Q: The target is a (2Fe-2S) ferredoxin domain-containing protein from Nitrobacteraceae.

Target sequence: MPAPHPPRADRPYMTIMPPQSSPTIARPKRPPPVLICGKCLSRIDDGKKLKQALKAELKQRAVADGGKRAKLVTTGCLGICPKRAVVTASAATLGRGEYVLMEDRKDVADAMAALMPEEEA

Starting minibinder: SDLREAIYEVFKEKLKKNPGKLKEALIAFFSSPEFQEAVGENAAKQLANVPKEGEGDEDAIEAFFQMALELISGNEELQQKLLQAIQQVG

Predicted structure:
Amino acid sequence: MPAPHPPRADRPYMTIMPPQSSPTIARPKRPPPVLICGKCLSRIDDGKKLKQALKAELKQRAVADGGKRAKLVTTGCLGICPKRAVVTASAATLGRGEYVLMEDRKDVADAMAALMPEEEA
Amino acid sequence: SDLREAIYEVFKEKLKKNPGKLKEALIAFFSSPEFQEAVGENAAKQLANVPKEGEGDEDAIEAFFQMALELISGNEELQQKLLQAIQQVG
């Protein structure tokens, strides 16, 4: 198990603005990806539907924010292998030493809040 | 900061020139002991082993790069290590 550390950092994202007189061009940043354990997915019933529900929530978050969608990346074991849940992680949760578990589709909204918190909003 | 900006500029240039070698450099960075201590061994190993989408390869590489930047944002030594790793892409 990794050693605990308290990664408490409120860090706003900053847009870099060129100082030139030409038109200002801003490129939206892509959020970091969300990780999802493939072995966990294959072990549960309806894993495909759970994965698709999480993808839909990531898309909805991007639409609501007017930004780019975080990619959902399938990984191997993240170090926790529950029998009846799917393990997910994000930069935010890994920075806290935490993982988010989902048993079925009804858990997706709460998982999204943990994986990609809307702090400062 | 100036360091994060320098890393991002080098990343964008290397992504255009040699995305395959840039991906290799990122994988090596994820495999480093210092990164494993910062993130946890299992998560770091999975980041180092994750295959990317064949289509949209640049988008996948950028996504993993953004992950690395977020995870090391409070660690200037790891930021320097990442910069050095991607600067050597040629």
């Amino acid at each position: 198990m990794p050693a605990p550390h308290p990664p408490r950092a409120d860090r706003p994202y900053m847009t870099i603005m060129p100082p030139q007189s030409s038109p200002t061009i801003a490129r939206p940043k892509r959020p970091p990806p969300v990780l999802i354990c493939g072995k966990c997915l294959s072990r549960i019933d309806d894993g495909k539907k759970l994965k698709q529900a999480l993808k839909a929530e990531l898309k909805q978050r991007a639409v609501a924010d007017g930004g780019k969608r975080a990619k959902l990346v399938t990984t191997g074991c993240l170090g926790i292998c529950p029998k009846r849940a799917v393990v997910t992680a994000s930069a935010a949760t890994l920075g806290r030493g935490e993982y988010v578990l989902m048993e079925d589709r009804k858990d997706v909204a709460d998982a999204m809040a943990a994986l990609m918190p809307e702090e400062e909003a | 900061s100036d360091l994060r900006e320098a890393i991002y500029e080098v990343f964008k240039e290397k992504l255009k020139k040699n995305p395959g070698k840039l991906k290799e450099a990122l994988i090596a960075f994820f495999s480093s002991p210092e990164f494993q201590e910062a993130v946890g061994e299992n998560a770091a190993k999975q980041l180092a082993n994750v295959p990317k989408e064949g289509e949209g390869d640049e988008d996948a590489i950028e996504a993993f790069f953004q992950m690395a930047l977020e995870l090391i944002s409070g660690n200037e030594e790891l930021q320097q290590k990442l910069l050095q790793a991607i600067q050597q892409v040629g």

A: All structures and outcomes here are computed predictions, not measurements.

Q: The first step changes the binder's E to K at position 62, where the glutamate forms a salt bridge with target R27. Does that weaken binding?

A: Yes, it is predicted to. K62 has no lasting target contact, probably because reversing the charge removes the attraction to R27.

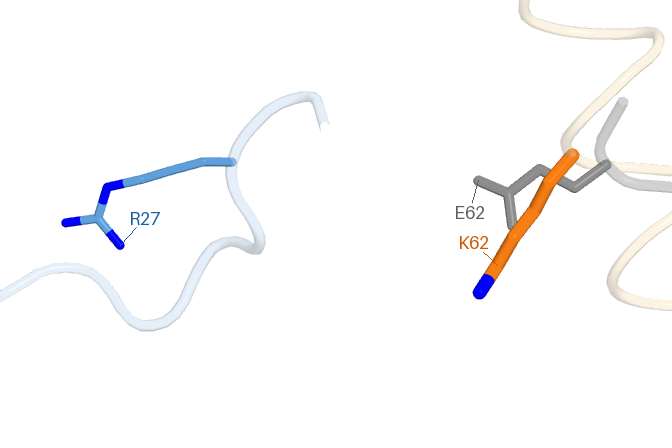
E to K at position 62, with the old side chain gray, the new one orange and target R27 blue. In every panel, a dashed line is a polar contact in that particular model; the text follows the consensus of the predictions, so the two can differ.

Q: Pair that same change with I to V at position 61, which has no stable target contact. Which binds more tightly, this variant or the start?

A: The start, by prediction. The variant cannot be placed reliably on the target. Losing the salt bridge may contribute, but the valine's share is unclear.

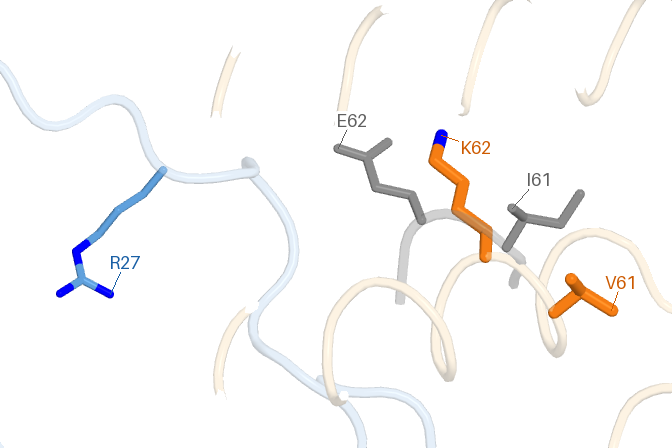
E to K at position 62 and I to V at position 61, with target R27.

Q: Take R to Y at position 4, N to D at 42 and L to T at 71. R4 has no regular partner, N42 rests against target L78 and G79, and L71 against target A91. Good idea or bad?

A: Bad; predicted binding drops sharply, with no dependable docking. A charge beside L78 or a polar group beside A91 could spoil nonpolar packing.

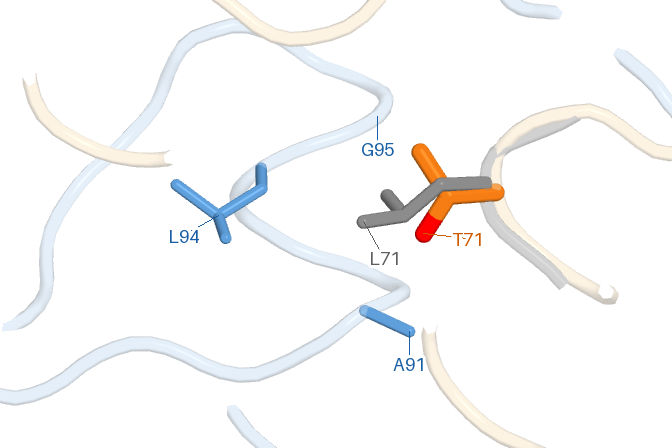
L to T at position 71, overlaid on the earlier pose, with target A91, L94 and G95.

Q: Binder A43 meets target L94, and binder L47 meets target L35. Do A to G at position 43 and L to A at 47 weaken binding?

A: Yes, greatly, in the prediction, and the placement becomes uncertain. Both remove hydrophobic surface, and glycine may also loosen helix 4.

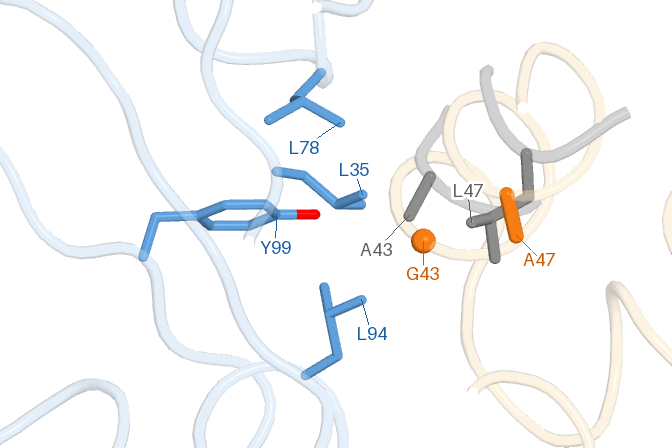
A to G at position 43 and L to A at 47, overlaid on the earlier pose, with target L35 and L94.

Q: Next come D to W at position 59 and M to W at 67. D59 pairs with target R30, while M67 nestles among target P32, P33, L35, S90 and A91. Does the variant or the start bind better?

A: The start, by a wide computed margin. No clear binding arrangement emerges. Tryptophan cannot keep the salt bridge and may be too bulky for the methionine's site.

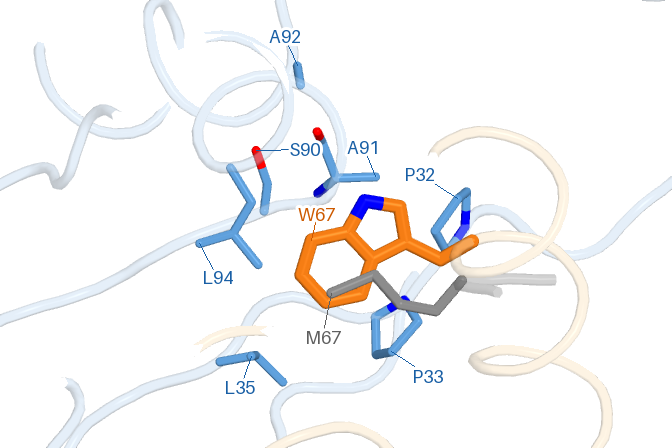
M to W at position 67, overlaid on the earlier pose, with target P32, P33, L35 and A91.

Q: How about Q to R at position 46 with E to D at 70? Q46 lies along target T75 to L78, hydrogen bonding to the backbone of G76 and C77. E70 touches target P32 and A91.

A: A bad idea; expected affinity plunges and the docking is unresolved. Arginine may fit poorly where glutamine's amide meets the backbone, though neither change is isolated.

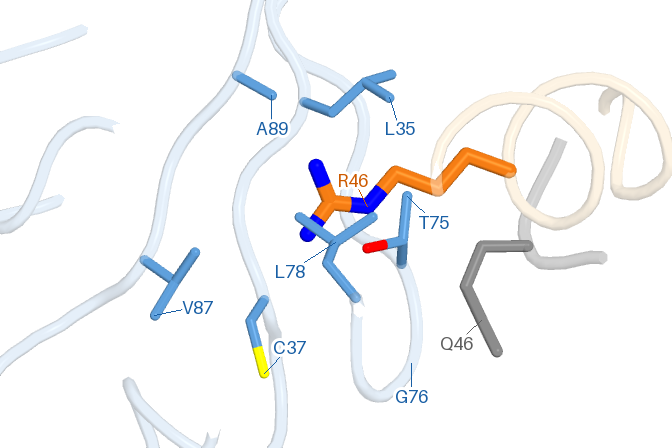
Q to R at position 46, overlaid on the earlier pose, with target T75, G76 and L78.

Q: Binder V39 grazes target L94, and binder A63 sits against target P33. Do V to E at position 39 and A to V at 63 hurt binding?

A: Yes, modelled binding is far weaker, without a trustworthy pose. Valine may crowd a tight spot, or glutamate may suit its nonpolar surroundings poorly.

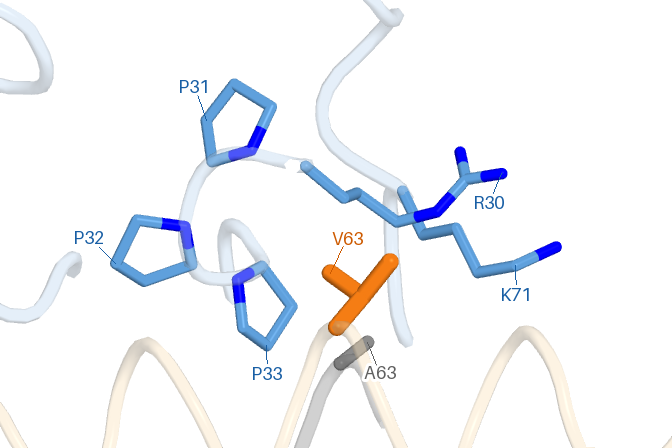
A to V at position 63, overlaid on the earlier pose, with target R30, P32 and P33.

Q: Compare S to P at position 73, a loop residue with no persistent target contact, with the start. Which binds more tightly?

A: The variant is predicted to, and becomes the best design so far. P73 also lacks a partner, but binder E62 and A63 now lean on target R30. Proline may stiffen the loop and settle neighboring helix 5.

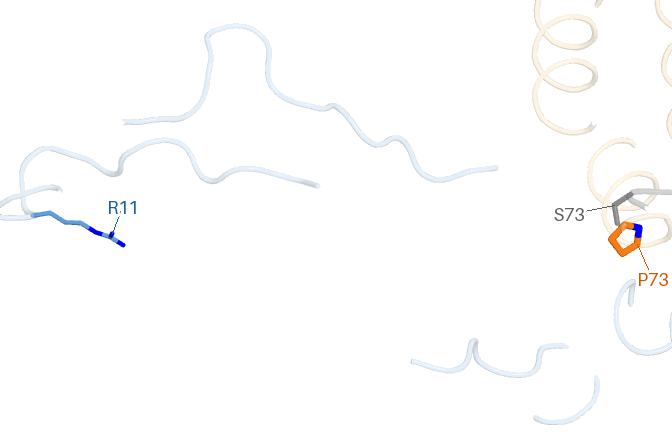
S to P at position 73, with target R11.

Q: Now add E to D at position 9, which has no stable target contact, and E to A at 70, which lies against target P32 and A91. Good idea or bad?

A: Good; predicted affinity rises, and both are kept. D9 stays unengaged, while A70 only brushes those target residues. The contacts do not explain the gain.

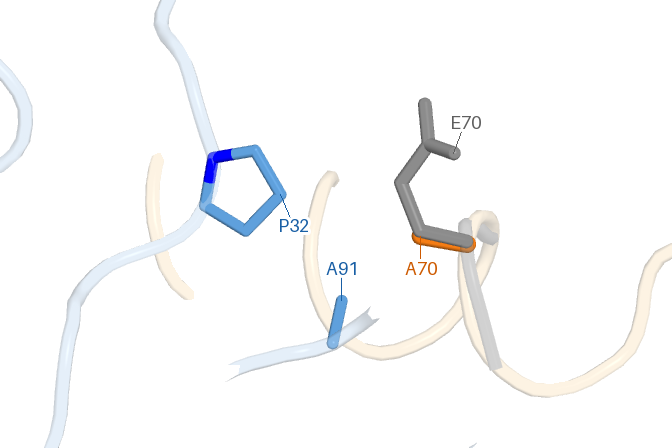
E to A at position 70, with target P32 and A91.

Q: Do P to L at position 51, E to K at 62 and G to N at 90 weaken binding? Only E62 consistently meets the target, now through packing and a salt bridge with R30.

A: No, they strengthen predicted binding, and all carry forward. K62 still touches R30 without the bridge; L51 and N90 find no partners. Binder Q46 loses its hydrogen bond to target C77, and binder F64 leaves target V73. Removing proline from helix 4 might outweigh these losses, but no single change can be credited.

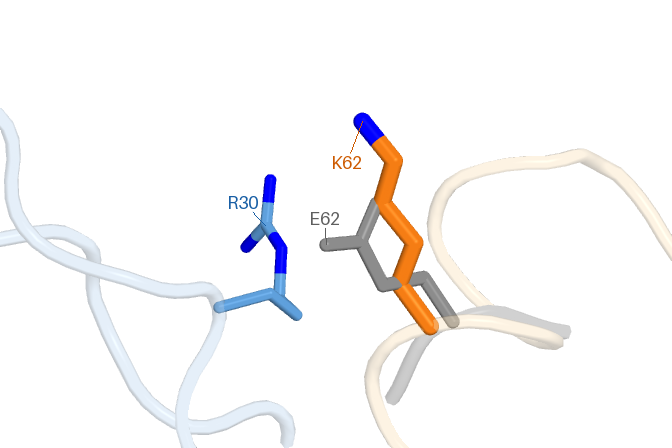
E to K at position 62, with target R30.

Q: E to P at position 55 alters a loop residue with no lasting target contact. Which binds better, this or the best design so far?

A: Neither; the predictions look equivalent, so it is not kept. P55 likewise stays clear of the target.

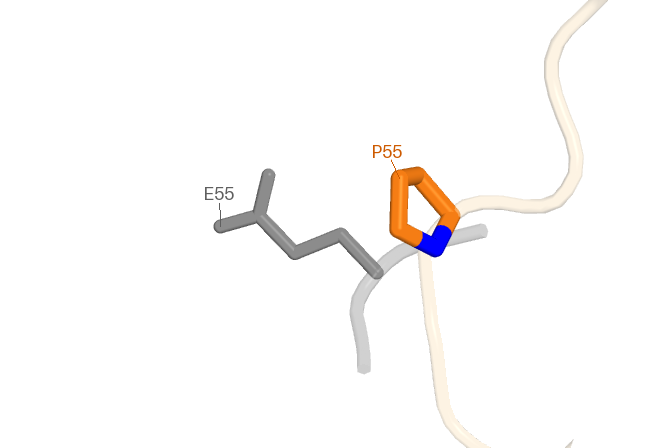
E to P at position 55, with no target residue near enough to draw.

Q: Binder Q66 rests on target P32. Is Q to D at position 66 a good idea?

A: No, computed binding drops. D66 only skims target R30 and P32, while binder Y8 loses target K29 and binder A63 loses R30. Aspartate may be too short to pack well here.

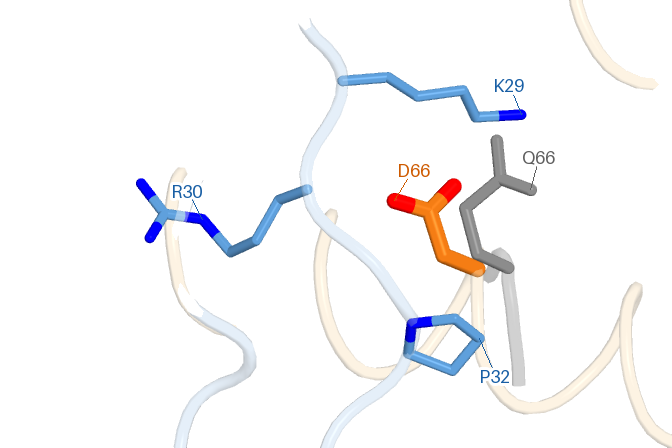
Q to D at position 66, with target K29, R30 and P32.

Q: Binder V50 fits against target V73 and T75. Does V to L at position 50 weaken binding?

A: Yes, severely, by prediction. The binder shifts, L50 meets target P33 and K71 instead, binder N42 leaves target L78 and G79, and binder Y8 leaves target K29. Leucine seems too long for the original site.

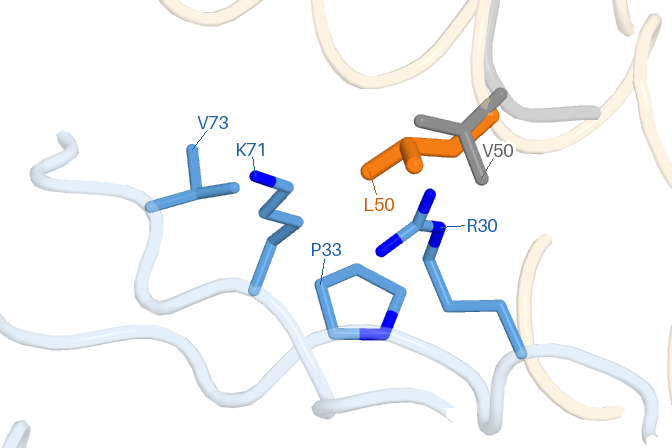
V to L at position 50, with the old binder overlaid on the new pose beside target P33, K71 and V73.

Q: Combine K to D at position 12, which has no regular partner, with Q to D at 66, whose glutamine touches target P32. Does this or the best design so far bind more tightly?

A: The best design so far is predicted to. D12 remains unengaged. D66 packs against target R30 and P32 and forms a salt bridge with R30, and binder A70 gains P32. However, binder D59 loses its own R30 bridge, and binder Y8 and V50 lose target K29 and V73 respectively. The new bridge apparently just replaces the old one while other packing suffers.

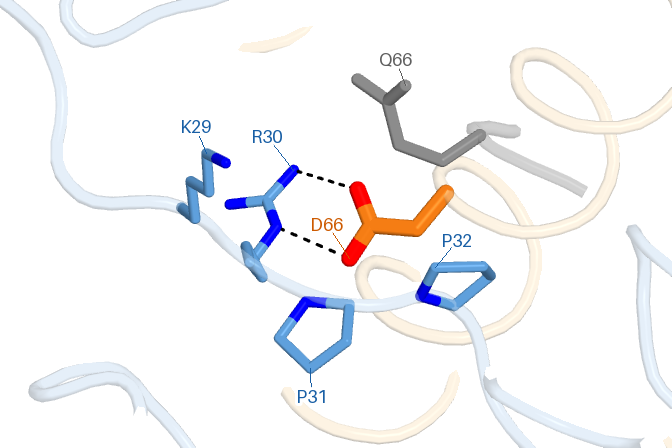
Q to D at position 66, with target K29, R30, P31 and P32.

Q: D to G at position 59 replaces the residue that packs and pairs charges with target R30. Good idea or bad?

A: Neither, really. Predicted binding holds steady, and D59 stays. G59 hardly reaches R30, suggesting that this bridge adds little.

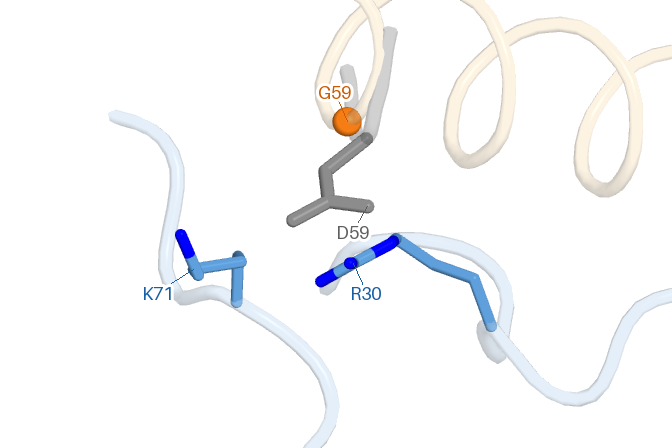
D to G at position 59, with target R30 and K71.

Q: Binder loop residue D57 lightly brushes target K71. Does D to S at position 57 weaken binding?

A: No, modelled binding looks unaffected, and the change is set aside. S57 has no firm contact and binder Y8 loses target K29, so both interactions seem dispensable.

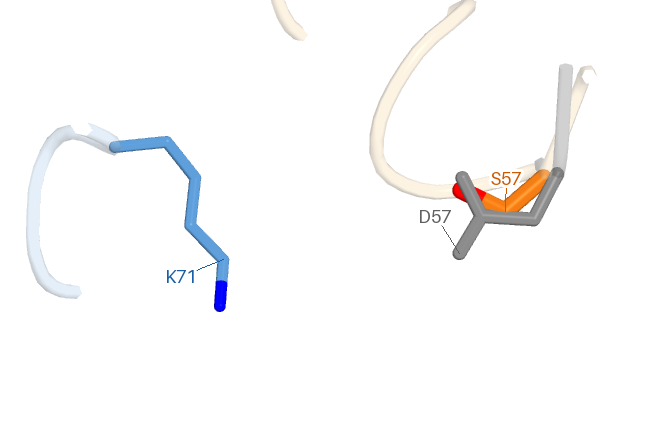
D to S at position 57, with target K71.

Q: Which design is best overall?

A: The one carrying E to D at position 9, P to L at 51, E to K at 62, E to A at 70, S to P at 73 and G to N at 90. It is predicted to bind far better than the start, with a confidently modelled interface.

Final sequence: SDLREAIYDVFKEKLKKNPGKLKEALIAFFSSPEFQEAVGENAAKQLANVLKEGEGDEDAIKAFFQMALALIPGNEELQQKLLQAIQQVN

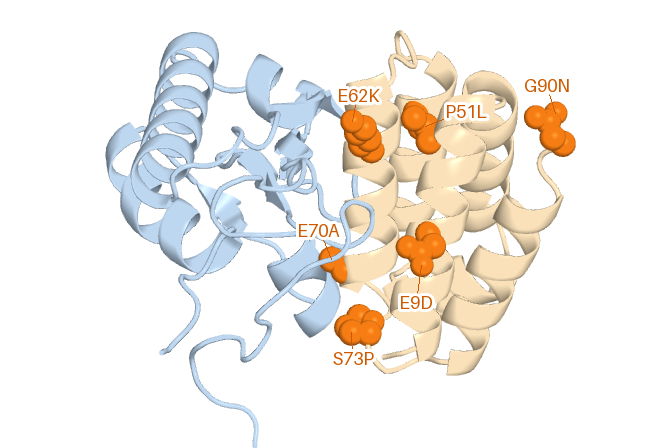
The final complex, with the target pale blue, the binder pale orange and side chains differing from the start as orange spheres.

Q: What does this target want from a binder?

A: The predictions favor snug, largely nonpolar packing from helices 4 and 5. That means valine at 50 against target V73 and T75, leucines at 47 and 71 against target L35 and A91, flexible methionine at 67 beside target P32 and P33, and small alanines at 43 and 63. Neutral amides complete the surface: N42 by target L78, Q46 bonding to target G76's backbone, and Q66 on target P32. Apart from positions 50 and 66, these preferences rest on combined changes.

They disfavor leucine at 50, aspartate at 66, and combinations that enlarge, shrink or charge the central contacts. Salt bridges to target R30 look optional, and lysine at 62 hurts the starting design yet appears in an improved combination. Changes without direct contact, such as proline at 73, can also raise predicted affinity.